# Side-chain swaps in a minibinder for a bacterial phosphohistidine phosphatase

Our target was a bacterial phosphohistidine phosphatase: MKTLILVRHAKSSWEKPEMTDFDRPLNERGLRDAPYMAKLLKDKGIFPDLIISSPAIRALTTARIFAKELKYSLRSIRTNEIIYTTGPKEILNMLSQIDDSKNCAMIFGHNPDLTALANYLSDEDVDNLPTAAVLCIDFYNDSWSAISDDTGKIRFYEYPKKYLKKN

We started from this 80-residue minibinder: MSLAEKILEKLKELTEGFKNNEGDPEELAKEFLEVIKEAKKVVGEPKKAMKILEQMFVVVIYSGDEKEFDATLKFMKLVQ

Backbone model:
């Protein structure tokens, strides 16, 4: 069984007009939400054996916050520009090439690509992945090369507004 | 300039220092950790402390060191 966890980066800021998109940091809401969602995964007993992130600052910061909570080595986080600069088809190709010794991969990325990828892979419709959303998809096969259209079953789908909306 | 504004300016300078490999990385890391200690003085100003925290997370992406990341997480717990 292979488990794919898709994480959309936490909320980011556009505070400086000179700032490139790549450099946009997490904002106050993102810094609240990312640790909370990481702890939620820990409480569910989710421990990835592979983390791959977009190199964009907002995604990599989200990934490092999750890795720290999940006791995954920060130095072991891989970055792949494909997640930032291409589309869901290229991300799927990257996933298909993951070494089969890895059984639980966590991917930190962006919309619309992650939402599109989720809808392609899963047997359910996913309307949207909000920031810091976590989608866990199980594939009942022994190889990442076998993941394809509708072969995944959603185990859970979590997002900050489900828990952090006040009263 | 307030203390919070001086701290934020120093963090922006450290960001550029790490990003562009300007100077000794061990001295930059020491300076960053000292700035985090100084930032504890402004946790009573929540909005300013949050802006400082946001910039700290930018610094640690470019510094790449787990020690600085842990110090930033510790400061975050004081602000939140």
């Amino acid at each position: 069984m292979k488990t794919l966890i898709l994480v959309r980066h936490a909320k980011s800021s556009w505070e400086k007009p000179e700032m490139t998109d790549f450099d946009r940091p997490l904002n106050e809401r993102g810094l609240r939400d990312a640790p909370y969602m990481a702890k939620l995964l820990k409480d569910k007993g989710i421990f990835p054996d592979l983390i791959i992130s977009s190199p964009a600052i907002r995604a990599l910061t989200t990934a490092r916050i999750f890795a720290k909570e999940l006791k995954y080595s920060l130095r072991s986080i891989r970055t792949n520009e494909i997640i930032y600069t291409t589309g869901p088809k290229e991300i799927l190709n990257m996933l298909s090439q993951i070494d089969d010794s890895k059984n639980c991969a966590m991917i930190f990325g962006h919309n619309p690509d992650l939402t599109a990828l989720a809808n392609y892979l899963s047997d359910e419709d996913v309307d949207n992945l909000p920031t810091a959303a976590v989608l866990c998809i199980d594939f009942y096969n022994d190889s990442w090369s076998a993941i394809s259209d509708d072969t995944g079953k959603i185990r859970f789908y979590e997002y900050p507004k489900k828990y952090l909306k006040k009263n | 300039m307030s203390l919070a504004e001086k701290i934020l300016e120093k963090l922006k300078e450290l960001t550029e220092g790490f990003k562009n490999n300007e100077g000794d990385p061990e001295e930059l890391a020491k300076e960053f950790l000292e700035v985090i200690k100084e930032a504890k003085k402004v946790v009573g100003e929540p909005k300013k402390a949050m802006k400082i925290l946001e910039q700290m997370f930018v610094v640690v992406i470019y510094s790449g060191d787990e020690k600085e990341f842990d110090a930033t997480l510790k400061f975050m717990k004081l602000v939140q």

Every structure and every effect on binding was predicted by computer, and none was measured.

## Step 1: M50S, L53V and E54K

We began with M50S, L53V and E54K, which together scored far below the starting design. On binder helix 3, Met50 had rested against target Glu28 and Leu53 against target Leu31, while Glu54 had hydrogen-bonded to the Glu28 backbone. The variant could not be placed reliably on the target, and no single swap could be blamed.

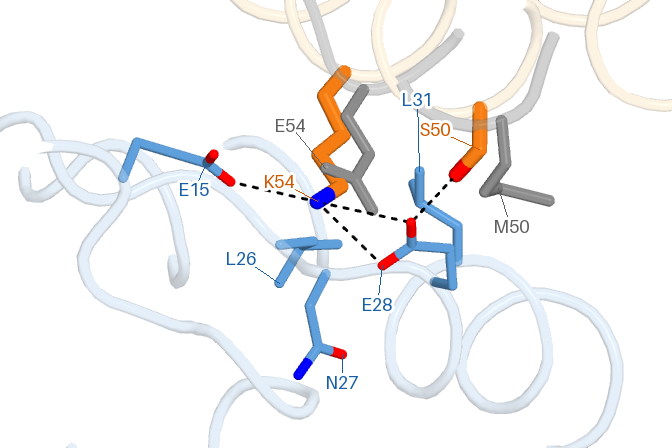
E54K and M50S near target Glu15, Asn27, Glu28 and Leu31, with old side chains gray, new ones orange and target residues blue. Each close-up shows one of several predicted models, with close polar atoms joined by dashes; the description keeps to bonds found in a majority of the models.

## Step 2: M50S, M76Q and Q80N

Next came M50S, M76Q and Q80N, also scoring far below the start. Binder Ser50 still touched target Glu28. Binder residue 76 traded packing against target Pro35 for a hydrogen bond to the target's Leu31 backbone, while the shorter binder Asn80 lost its bond to that backbone. Perhaps the new bond could not repay those losses.

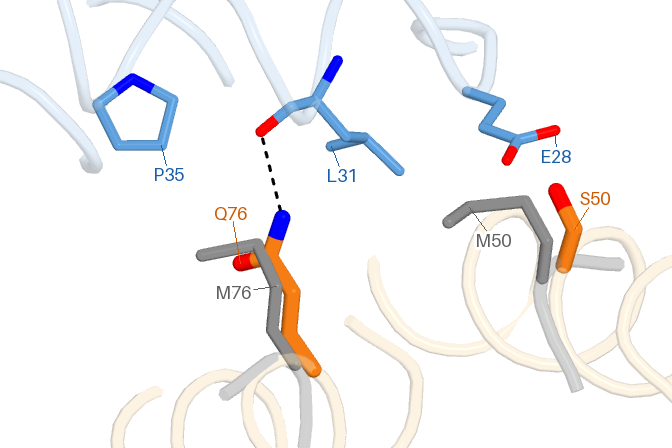
M76Q and M50S with target Glu28, Leu31 and Pro35.

## Step 3: D70S

On its own, D70S scored below the starting design. Asp70, on binder helix 4, had formed a salt bridge with target Lys68, where serine offered only a hydrogen bond. Binder Phe69 also lost touch with that lysine, and some other contacts slipped. The negative charge was probably worth having.

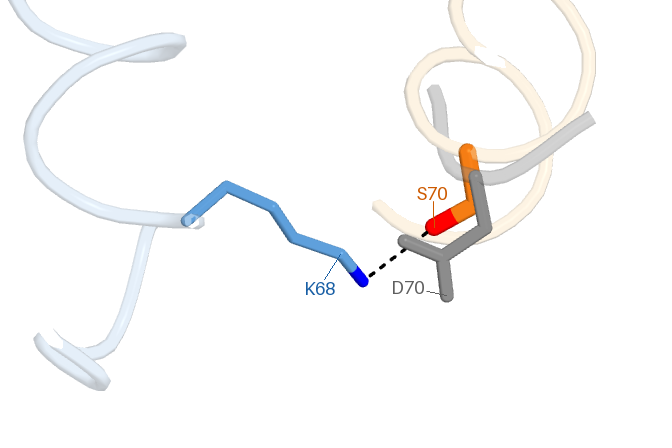
D70S beside target Lys68.

## Step 4: F57K, D70H and M76Q

Combining F57K, D70H and M76Q gave a score far below the start. Binder Phe57 had nestled among target Leu31, Thr61 and Ile65, a largely nonpolar setting that presumably suited a charged lysine poorly. The swaps also removed the binder's acid beside target Lys68 and its methionine beside target Pro35. No dependable binding arrangement emerged to separate these effects.

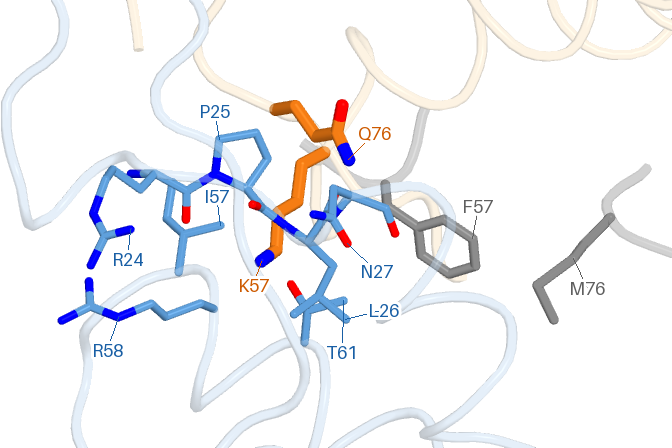
F57K and M76Q laid onto the earlier design's pose, with target Pro25, Leu26, Ile57 and Thr61.

## Step 5: F69S

The single swap F69S scored far below the start. From binder helix 4, Phe69 had lain against target Arg64, Ile65, Lys68 and Leu74. Remember that arginine and lysine have long carbon stems, which can cradle a ring. With little serine there, the binder's placement became uncertain, suggesting that the ring had been an anchor.

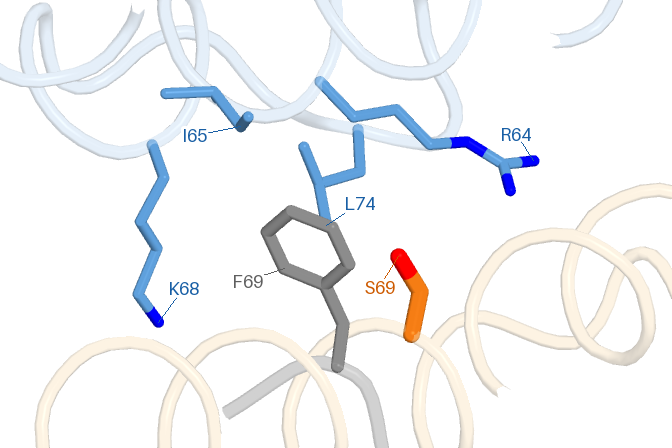
F69S among target Arg64, Ile65, Lys68 and Leu74.

## Step 6: F69Q

What about F69Q? It too scored far below the start. The binder shifted, its Gln69 hydrogen-bonded to target Glu90, and its Lys19 lost a salt bridge with target Asp23. A longer polar side chain apparently could not replace the ring's nonpolar surface either.

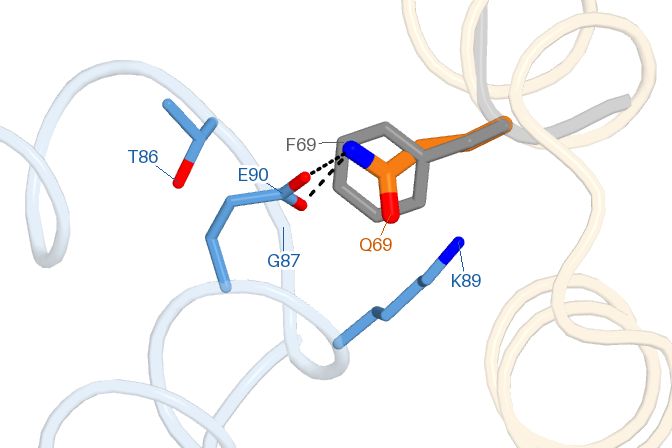
F69Q with the old binder laid onto the new pose, near target Thr86, Lys89 and Glu90.

## Step 7: F57H, Y62F and F69V

Together, F57H, Y62F and F69V scored far below the start, which remained the running best. The binder gave up both of its interface phenylalanines, along with the Tyr62 hydroxyl, the likely source of a hydrogen bond to target Asp23. Any of these could have mattered, but the predicted complex was too uncertain to say.

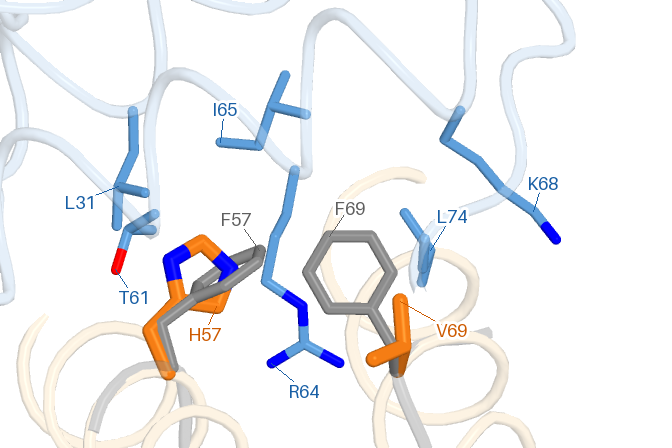
F57H and F69V laid onto the earlier design's pose, with target Leu31, Thr61, Ile65 and Leu74.

## Step 8: M50Q

M50Q scored above the start and became the running best. Binder Gln50 leaned on target Glu28, just as methionine had, so the contacts did not explain the gain. Possibly a polar side chain of similar length sat more comfortably beside a charged neighbor.

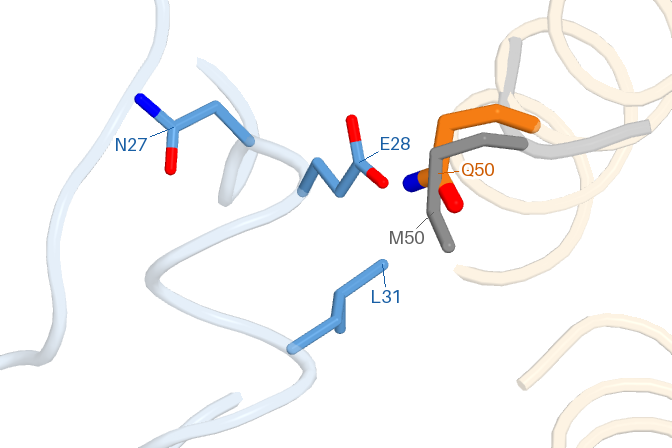
M50Q with target Asn27, Glu28 and Leu31.

## Step 9: K51E

Adding K51E lifted the score above the running best, and this swap was carried forward too. Lys51, on binder helix 3, had formed a salt bridge with target Glu15, whereas glutamate only grazed target Lys16. Elsewhere, binder Val58 gained packing against target Ile57 and binder Tyr62 against target Asp23, though binder Glu54 and Phe57 lost contacts. That resettling may have outweighed the missing salt bridge.

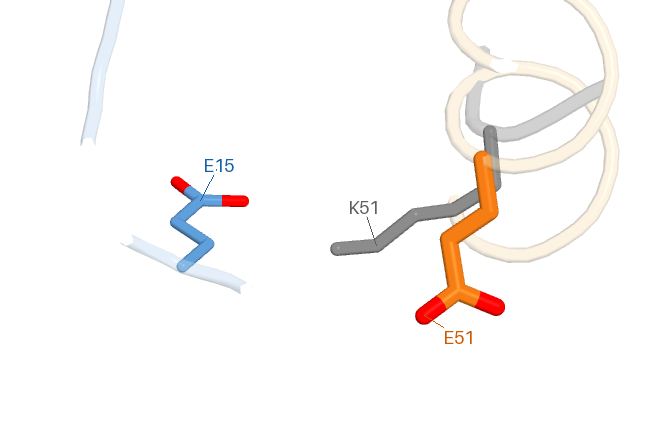
K51E beside target Glu15.

## Step 10: M76Y

With M76Y, the design scored far below the running best. In that design, binder Met76 had rested on target Leu31. Tyrosine kept the contact and added a hydrogen bond to the leucine's backbone, but binder Gln80 lost its own bond there, and binder Val58 left target Ile57. As in step 2, a new bond from position 76 may have been poor compensation for the one from Gln80.

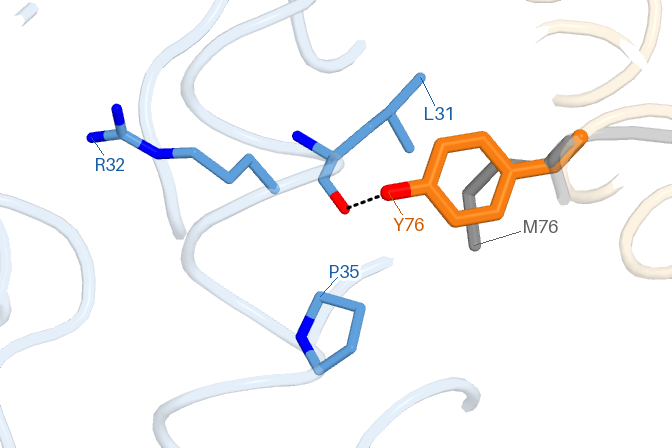
M76Y with target Leu31, Arg32 and Pro35.

## Step 11: Q50S, E54Q and I61D

The trio Q50S, E54Q and I61D scored far below the running best. The binder docked differently, with its Ser50 against target Met19 and its Gln54 hydrogen-bonded to target Asp23. Binder Ile61 had covered target Ile57, Leu60 and Arg64; aspartate instead formed a salt bridge with that arginine. A charge plausibly suited this greasy patch badly, although its effect was not isolated.

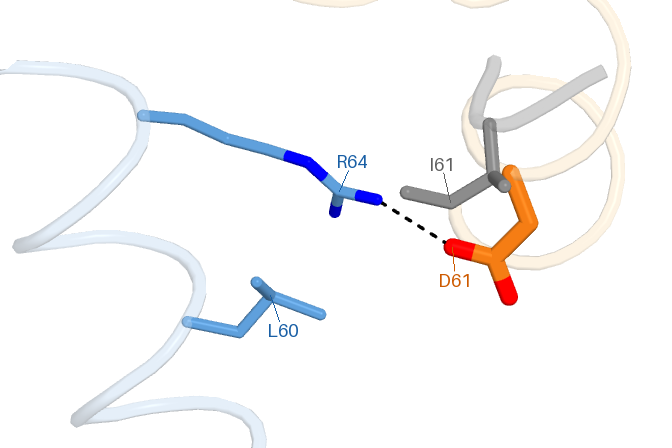
I61D with the old binder laid onto the new pose, near target Leu60 and Arg64.

## Step 12: F57Q, I61L and E66Q

F57Q, I61L and E66Q likewise scored far below the running best. Binder residue 57 left target Leu31 and Thr61 for target Pro25 and Leu26. Binder Leu61 touched target Phe22 and Ile57, but no longer Leu60 or Arg64. Neutral binder Gln66 stayed against target Leu74 while losing the salt bridge to target Lys68. Both altered packing and lost charge may have contributed.

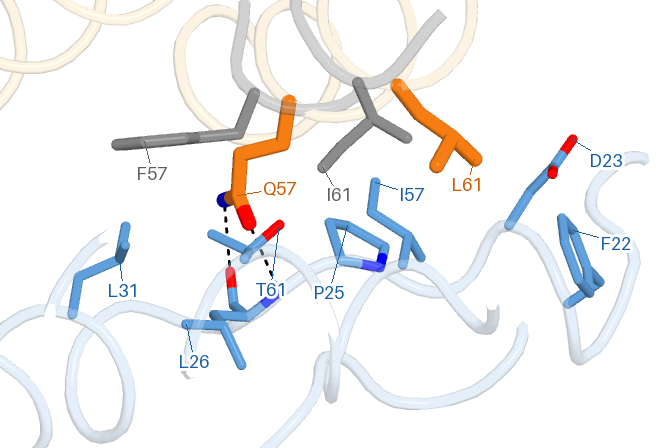
I61L and F57Q with target Phe22, Pro25, Leu26, Leu31 and Ile57.

## Step 13: F57I

F57I alone scored far below the running best. Binder Ile57 met the same target residues as phenylalanine had, Leu31 and Thr61, so its partners offered no explanation. We can infer that being hydrophobic was not enough, and that the broad, flat ring fitted better than a short, branched chain.

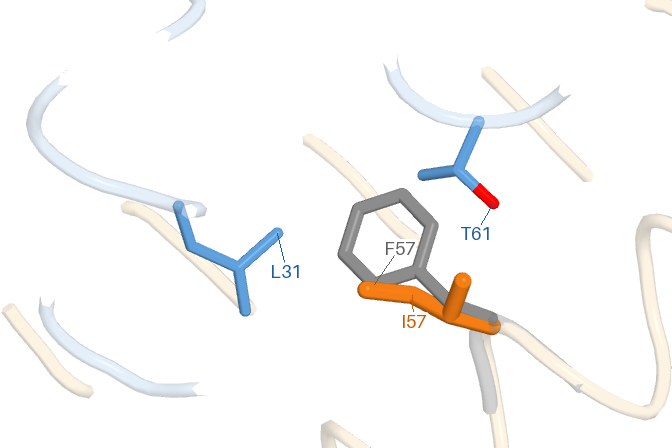
F57I against target Leu31 and Thr61.

## Step 14: G64Y

The loop swap G64Y produced a score far below the running best. Binder Gly64 had only brushed target Arg64, and tyrosine did little more than brush target Arg75. Binder Glu54 regained contacts, but the packing gained in step 9 disappeared, and binder Lys12 approached the like-charged target Lys16. Glycine permits unusual backbone angles, which this loop may have needed.

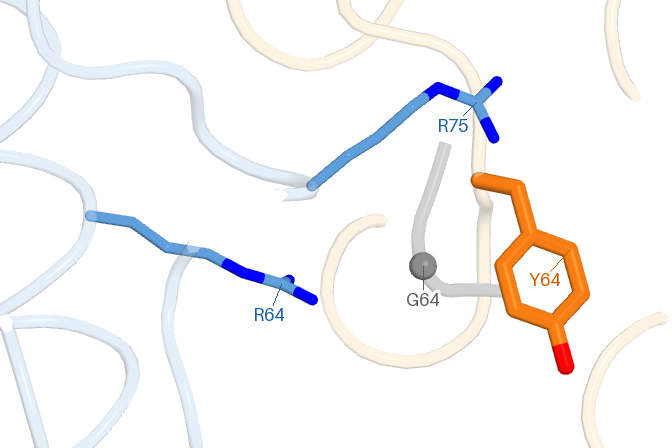
G64Y with target Arg64 and Arg75.

## Step 15: Q55M, I61T and E68L

Q55M, I61T and E68L scored above the running best, and all three were kept. Where binder Gln55 had hardly reached target Met19, methionine settled against it and target Lys16. Binder Thr61 preserved packing against target Ile57 and Leu60, hydrogen-bonded to the target's own Thr61, and bonded through its backbone to target Arg64. Binder residue 68 made no lasting contact before or after. Added packing and threonine's mix of methyl and hydroxyl may both have helped, but the credit belonged to the group.

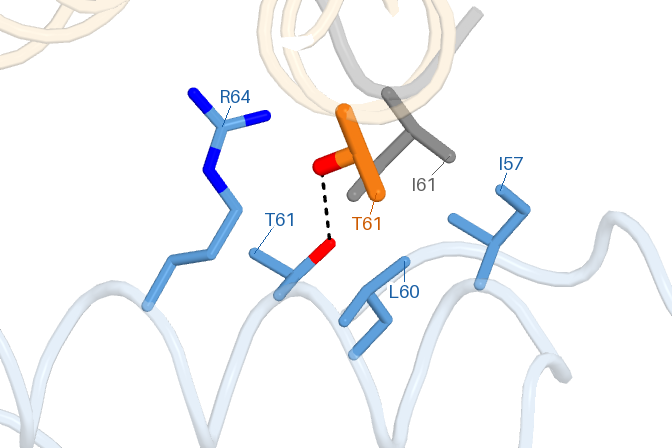
I61T among target Ile57, Leu60, Thr61 and Arg64.

## M50Q, K51E, Q55M, I61T and E68L together

The overall best carried these five swaps and scored far above the start, with a confidently predicted interface.

Here was its sequence: MSLAEKILEKLKELTEGFKNNEGDPEELAKEFLEVIKEAKKVVGEPKKAQEILEMMFVVVTYSGDEKLFDATLKFMKLVQ

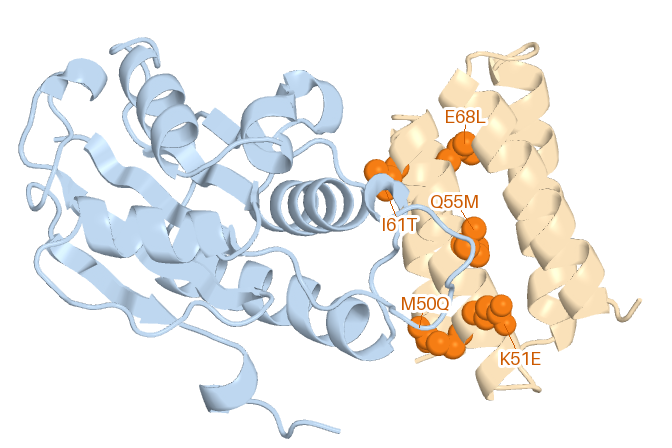
The whole final complex, with the target pale blue, the binder pale orange and side chains that differ from the start as orange spheres.

So what did this target want? The predictions most clearly favored two binder rings: Phe57 against target Leu31 and Thr61, and Phe69 among target Arg64, Ile65, Lys68 and Leu74. They also favored an acid at binder position 70, which joined Glu66 in pairing with target Lys68.

Along binder helix 3, they preferred glutamine at 50 and glutamate at 51, plus methionine at 55 and threonine at 61, the latter two tested only alongside Leu68. The best design also retained binder Lys19 and Tyr62 at target Asp23, and binder Met76 and Gln80 at target Leu31.

The swaps to avoid, by these predictions, were serine or glutamine at binder position 69, isoleucine at 57, serine at 70, and bulky tyrosine at 64 or 76. Charges at 57 or 61 fared poorly too, though only within combinations. New polar contacts looked most promising when the packing around them survived.